Researcher: The target is a type II toxin-antitoxin system RelE/ParE family toxin from Alphaproteobacteria: MTKRYRTTREAENDIIRLYLEGYERFGPNQADVYAAGLIAAIEMLAEHPTMVRERRELKPPVRIHRYGSHVIVYMIEDQGIAILRVRYGRENWSGDPLGRRNT

The starting nanobody is: QVQLVESVGGLVQPGDSLRLSCAASGPTTRILSRAWFRQVPGKEREFVSHIVFFGYTTYADSVEGRFTISRDSAKRTVYLQMNTLAPEDTAAYYCAAAIGGGLFSVAESAFDSWGQGTLVTVSS

The predicted pose of the binder on its target:
């Protein structure tokens, strides 16, 4: 009841990976701050889901919000938003926003 | 196998505070999150509080602002600080750990390991 978003398994794995990478590069304190800020950004998107336009040119059409070095890939659902992926911002995500072709 | 042991609960008066602890043993580096649940006799077990391995916390609406989940620096023990206790907080309290479930799920089914439960009674 308190959450208006869900995360896919893939998005959760993305968050774990970015945390571990941040831990290795910057240490646990900075990794914790970054992950908490990412969750706060997700909560803000859930509160205002249409503030970010749908990118209908992407396949599939999704909404993209930049947070730090990453982008949050999400879509709107009946009961909130679905966080589909959290991609590294320097990747070529615009051609494959869900990362399905680069397995 | 991860094993969880809760501290002894207690009998307290309305308005009192109580702190529960839950010590984990076994392959604890595999734990993705820890949670507290509670069960009033005759009712389903309900979510109380959750902490993800990087420190993000969530609370049930009924306890937010009164209860605080935390953990020690080694992340082996989680705590539930329960302030401003009321008779409706009377329940068996269980700690839980998720190893292979969803990172942010607070559903009972997401948790792989459970403590034996400890009774907290707040007199009416």
């Amino acid at each position: 009841m308190t959450k208006r978003y869900r995360t896919t398994r893939e998005a959760e794995n993305d968050i774990i990976r970015l945390y571990l990478e941040g831990y290795e590069r910057f240490g646990p304190n900075q990794a914790d701050v970054y992950a908490a800020g990412l969750i706060a950004a997700i909560e803000m998107l859930a509160e205002h889901p249409t503030m970010v336009r749908e990118r209908r040119e992407l396949k599939p059409p999704v909404r993209i919000h930049r947070y730090g070095s990453h982008v949050i890939v999400y879509m709107i659902e009946d009961q909130g938003i679905a966080i589909l992926r959290v991609r590294y911002g320097r990747e070529n995500w615009s051609g494959d926003p869900l990362g399905r072709r680069n397995t | 196998q991860v094993q969880l042991v809760e501290s002894v609960g207690g009998l307290v008066q309305p308005g009192d505070s109580l702190r529960l602890s839950c010590a984990a043993s076994g392959p604890t580096t595999r734990i993705l999150s820890r949670a507290w649940f509670r069960q009033v006799p005759g009712k389903e077990r309900e979510f109380v509080s959750h902490i993800v391995f990087f420190g993000y916390t969530t609370y049930a609406d009924s306890v937010e602002g009164r209860f605080t989940i935390s953990r020690d620096s080694a992340k082996r023990t989680v705590y539930l600080q329960m302030n401003t206790l009321a008779p409706e907080d009377t329940a068996a309290y269980y700690c839980a750990a998720a190893i292979g479930g969803g990172l942010f799920s607070v559903a009972e089914s997401a948790f792989d390991s459970w403590g034996q439960g400890t009774l907290v009674t707040v007199s009416s």

Modeller: All structures and outcomes here are predictions from a structural model, and none has been checked by measurement.

Researcher: Numbering each chain sequentially, what does the binder edit F53D do? F53, in CDR2, rests against the target's I16 and Y19.

Modeller: It is predicted to be deleterious. The model cannot place this variant reliably, probably because a short, charged aspartate is a poor cover for those hydrophobic helix residues.

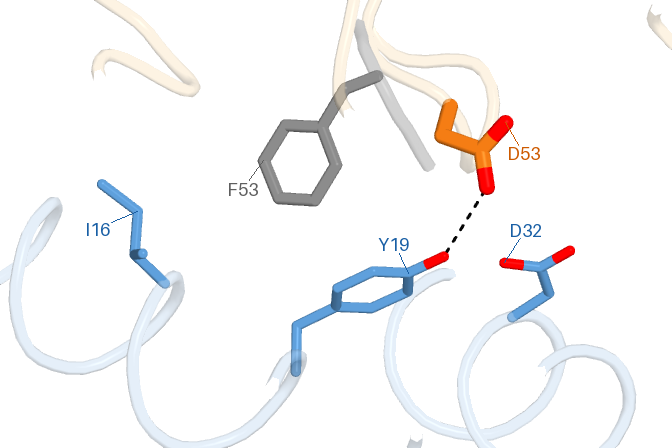
F53D near I16, Y19 and D32, with the old side chain gray, the new one orange and target residues blue. The close-ups each come from a single predicted structure, whose polar contacts are dashed; the text counts only contacts that most of the models share.

Researcher: What about Y56I+G100Q? Y56 in CDR2 touches the target's I39 and hydrogen-bonds to its E43, while the G100 backbone in CDR3 bonds to target R9.

Modeller: The pair scores below the starting design, with no dependable pose. Isoleucine lacks a hydroxyl for E43, and glutamine may restrict the loop, so either could be responsible.

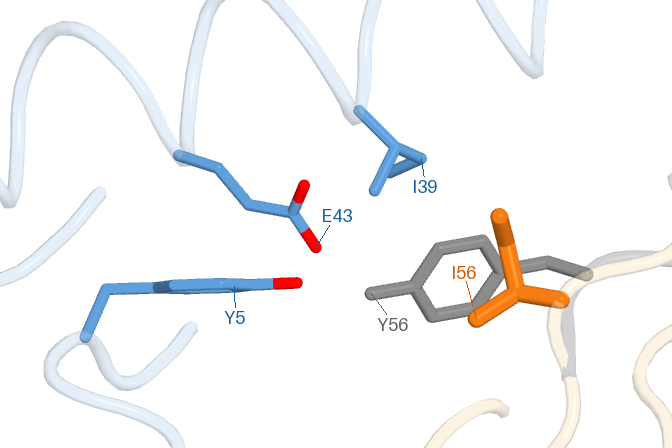
Y56I with target residues Y5, I39 and E43.

Researcher: F54 in CDR2 lies against the target's Y19, A35 and I39. How does F54M fare?

Modeller: It is predicted to bind worse, and its placement is uncertain. Methionine is also hydrophobic, so this patch may need the broad, rigid shape of a ring.

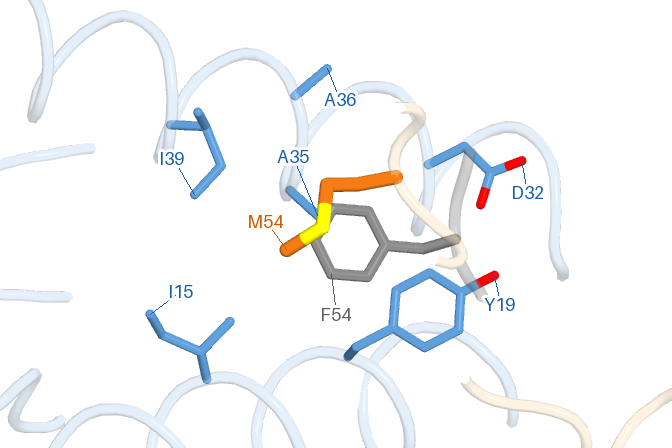
F54M among target residues including Y19, A35 and I39.

Researcher: And Y59R, at a CDR2 position that only grazes the target's T2?

Modeller: That is predicted to be neutral and is not kept. Arginine makes no lasting contact, and the tyrosine apparently had little to lose.

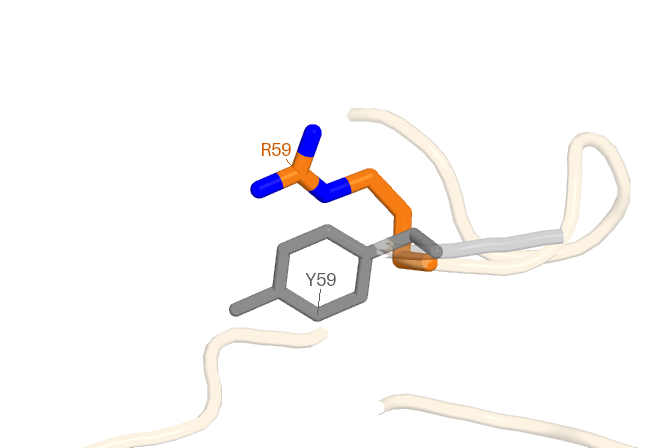
Y59R, with no target residue close enough to draw.

Researcher: F104 in CDR3 contacts the target's T7, E12, I15 and I39, and its backbone bonds to K3. What happens with F104Y?

Modeller: A predicted loss, with no trustworthy pose. The added hydroxyl may find neither room nor a partner in this partly hydrophobic site.

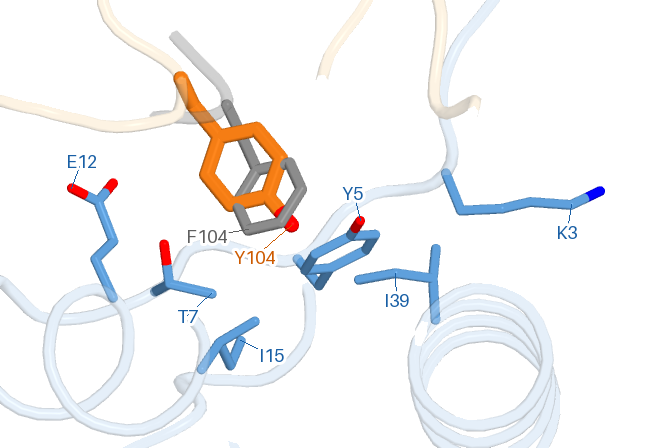
F104Y with target residues K3, Y5, T7, E12, I15 and I39.

Researcher: Does G101S matter? This CDR3 glycine just brushes the target's R9.

Modeller: It scores level with the starting design, which stays. Serine only skims target R9 and E12, probably too lightly to count.

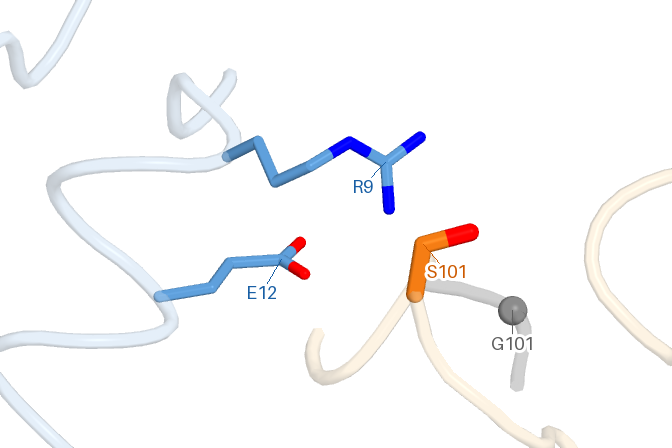
G101S beside target residues R9 and E12.

Researcher: What does F54N do in place of the ring on target Y19, A35 and I39?

Modeller: The prediction is deleterious, and no clear binding position emerges. A small polar amide would likely leave that nonpolar surface poorly covered.

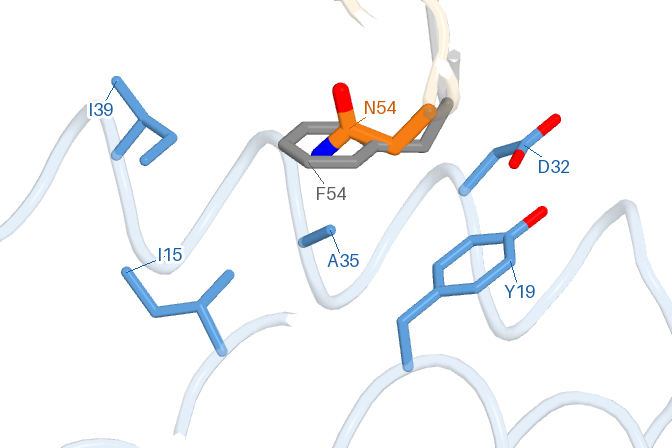
F54N laid onto the earlier design's pose, near target residues including Y19, A35 and I39.

Researcher: And F54A+Y59T, changing that ring along with the tyrosine near target T2?

Modeller: This variant is predicted to bind worse and cannot be placed with confidence. I suspect F54A, given the other edits there, but the pair does not isolate it.

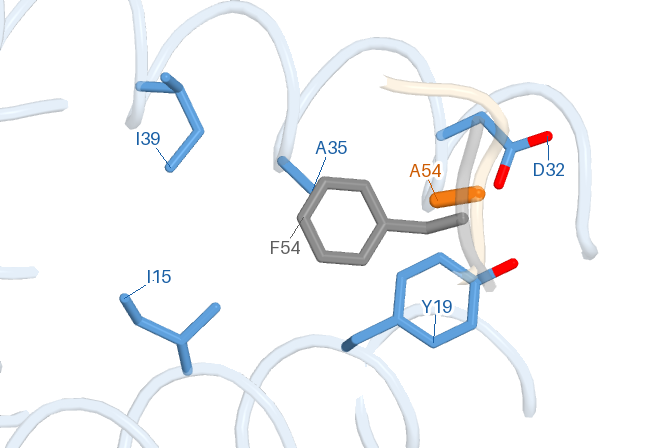
F54A laid onto the earlier design's pose, near target residues including Y19, A35 and I39.

Researcher: How about Y56H+L103H? Y56 meets the target's I39 and E43. L103 in CDR3 leans on its E12 and I16, with a backbone bond to E12.

Modeller: Together they score below the starting design, without a reliable pose. Histidine may fall short of E43 at position 56, or be too polar at 103.

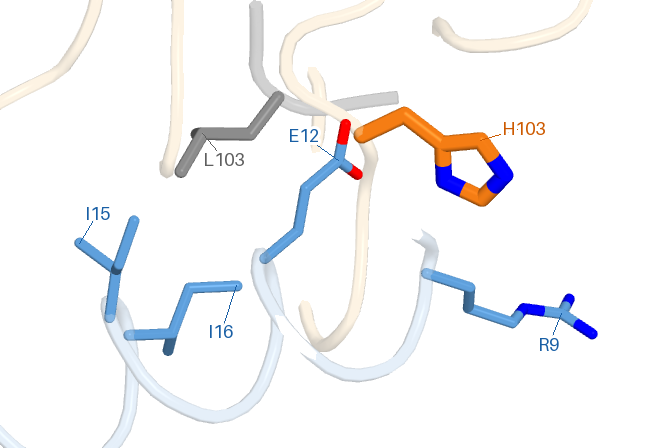
L103H with target residues R9, E12, I15 and I16.

Researcher: What of L103I+F104L? L103 covers the target's E12 and I16, and F104 its T7, E12, I15 and I39.

Modeller: A large predicted gain, and this becomes the working design. Both backbone bonds survive. I103 touches target E12, while L104 sits against Y5 and I39. The binder's F54 and Y56 also reach target A36, and its G102 backbone bonds to E12. A smaller residue at 104 may let the loops settle more closely, though the edits share the credit.

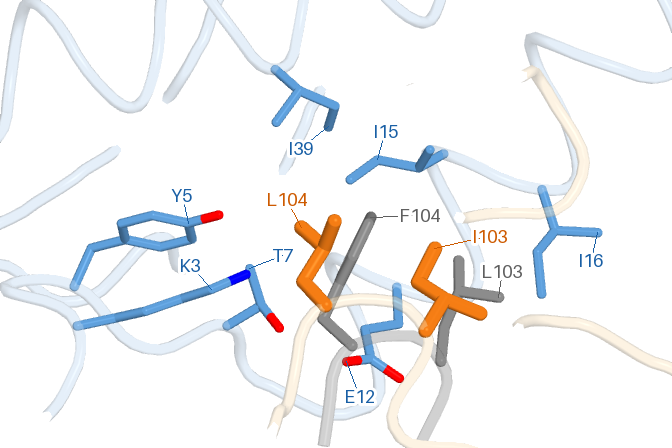
F104L+L103I with target residues K3, Y5, T7, E12, I15, I16 and I39.

Researcher: V106 in CDR3 rests on the target's K3. What does V106L bring?

Modeller: It is predicted to be beneficial and joins the working design. Leucine contacts the same lysine, so the contacts alone do not explain the gain. Its extra length may cover the lysine's hydrocarbon stem better.

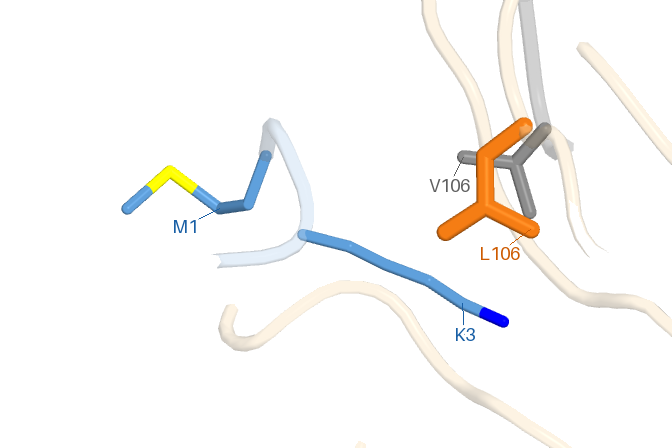
V106L beside target residues M1 and K3.

Researcher: And I99T, at a CDR3 position with no consistent target contact?

Modeller: The predicted effect is neutral, so I99 stays. Threonine does not engage the target either. The binder's F53, which in the working design no longer leans on target I16, regains that contact without evident benefit.

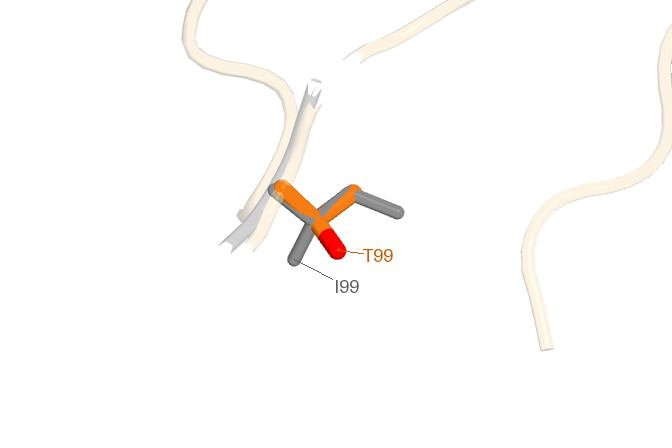
I99T, with no target residue near enough to draw.

Researcher: I103 touches the target's E12 and bonds to it through the backbone. How does I103M compare?

Modeller: It scores above the working design and is carried forward. Methionine preserves those contacts and adds target I15, which its longer, flexible chain probably reaches more easily.

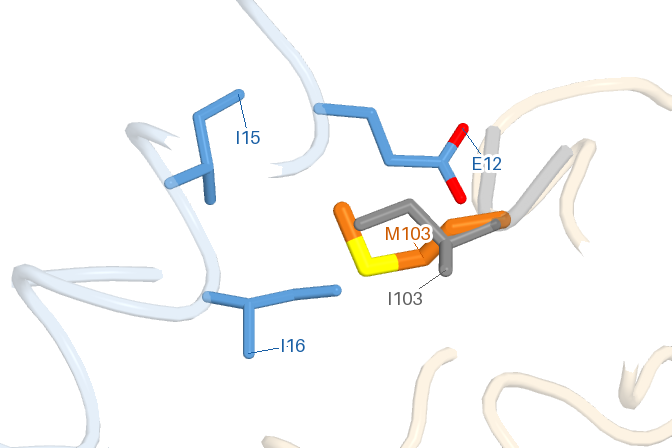
I103M with target residues E12, I15 and I16.

Researcher: What about F53W+G100E? F53 now rests on the target's Y19, and G100 only grazes its R9.

Modeller: The pair is predicted to bind worse. Tryptophan spans target I16 and Y19, but glutamate forms no lasting contact, even with R9. The contacts do not explain the loss; the ring's bulk or reduced loop flexibility might.

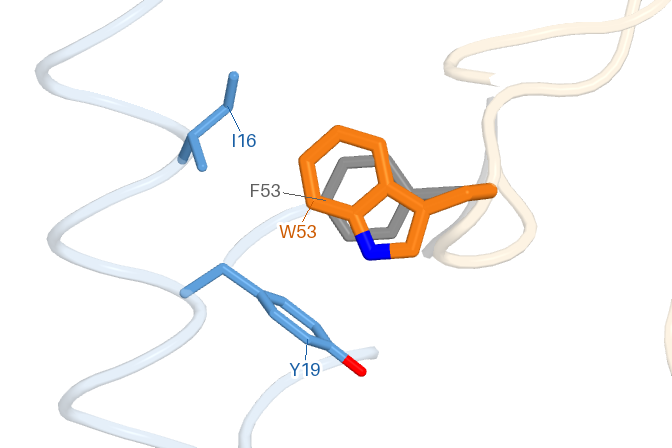
F53W beside target residues I16 and Y19.

Researcher: And G101K+L104F? G101 brushes the target's E12, while L104 contacts its Y5 and I39 and bonds to K3.

Modeller: That scores far below the working design. Lysine merely skims target R9 and E12. F104 keeps the K3 bond and I39, but trades Y5 for T7, E12 and I15, and the binder's M103 loses I15. The ring may crowd out the methionine, though lysine could contribute too.

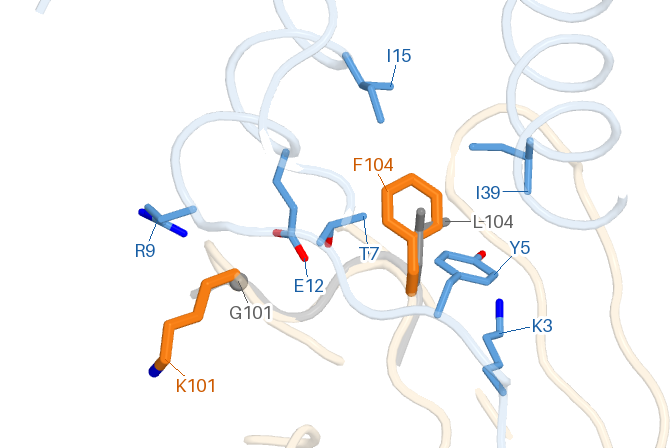
L104F+G101K with target residues K3, Y5, T7, R9, E12, I15 and I39.

Researcher: What does F53W+L104F do, replacing the binder's contacts with Y19 and with K3, Y5 and I39?

Modeller: The predicted loss is large. W53 covers target I16 and Y19, and F104 meets T7, E12, I15 and I39 but drops the backbone bond to K3. The binder's T58 bonds to K3 instead, and its Y56 loses target A40. Both large losses share L104F, which suggests the ring fits poorly, although it never appears alone.

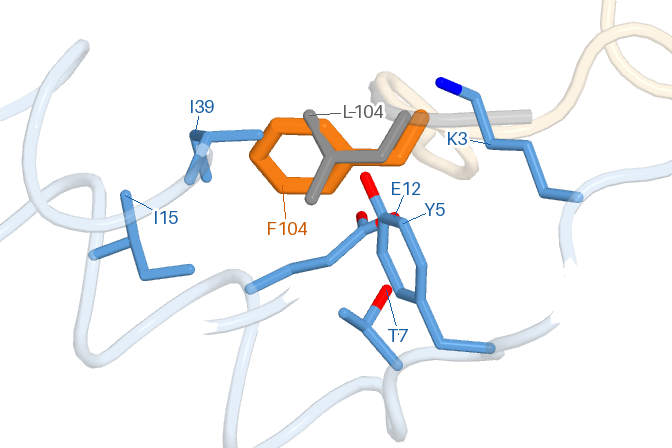
L104F with target residues K3, Y5, T7, E12, I15 and I39.

Researcher: L106 lies against the target's K3. How does L106R fare?

Modeller: It is predicted to be deleterious. Arginine leaves K3 and only brushes target M1. The bond from binder L104 to K3 disappears, as does binder Y56's contact with A40. Repulsion between arginine and lysine is a plausible cause.

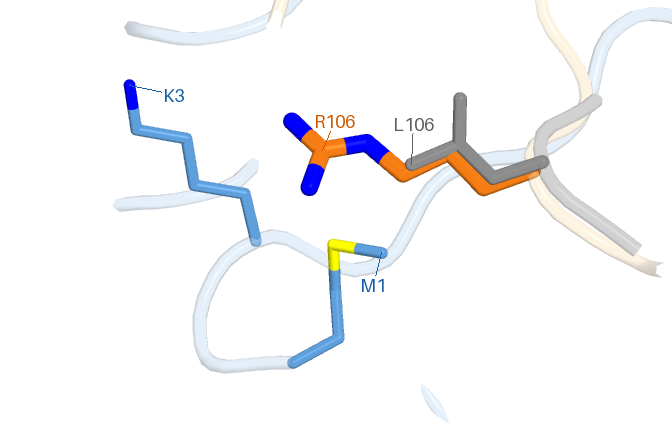
L106R beside target residues M1 and K3.

Researcher: Which design is best overall?

Modeller: The one with L103M+F104L+V106L, which scores far above the start and has a confidently predicted interface: QVQLVESVGGLVQPGDSLRLSCAASGPTTRILSRAWFRQVPGKEREFVSHIVFFGYTTYADSVEGRFTISRDSAKRTVYLQMNTLAPEDTAAYYCAAAIGGGMLSLAESAFDSWGQGTLVTVSS

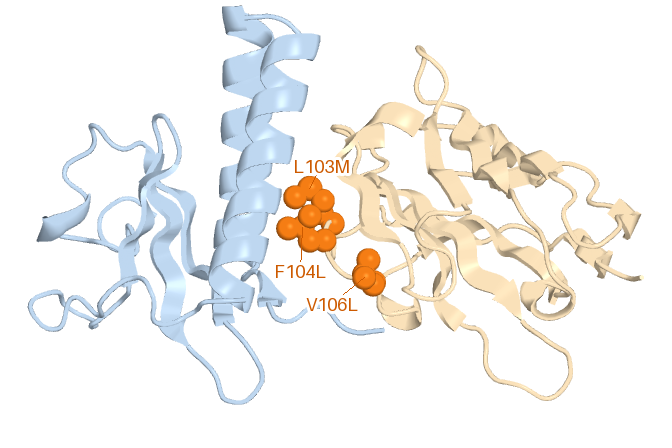
The final complex, with the target pale blue, the binder pale orange and side chains that differ from the start as orange spheres.

Researcher: What does this target want from a binder?

Modeller: The predictions favor aromatic side chains in CDR2 against the target's helical surface. F53 covers Y19, F54 spreads over Y19, D32, A35, A36 and I39, and Y56 lies along A36, I39 and A40 while hydrogen-bonding to E43.

In CDR3 they favor nonpolar side chains without rings: methionine at 103 to reach target I15, leucine at 104 against Y5 and I39, and leucine at 106 on K3. The backbone matters too, bonding to target E12 from binder positions 102 and 103, and to K3 from 104. The single edits at peripheral positions 59, 99 and 101 make little difference.

The predictions argue against aspartate at 53, giving up the ring at 54, and a positive charge at 106. Aromatic rings at 104 also look unfavorable. Replacing Y56 or G100, or enlarging F53, deserves caution, though that evidence comes only from paired edits.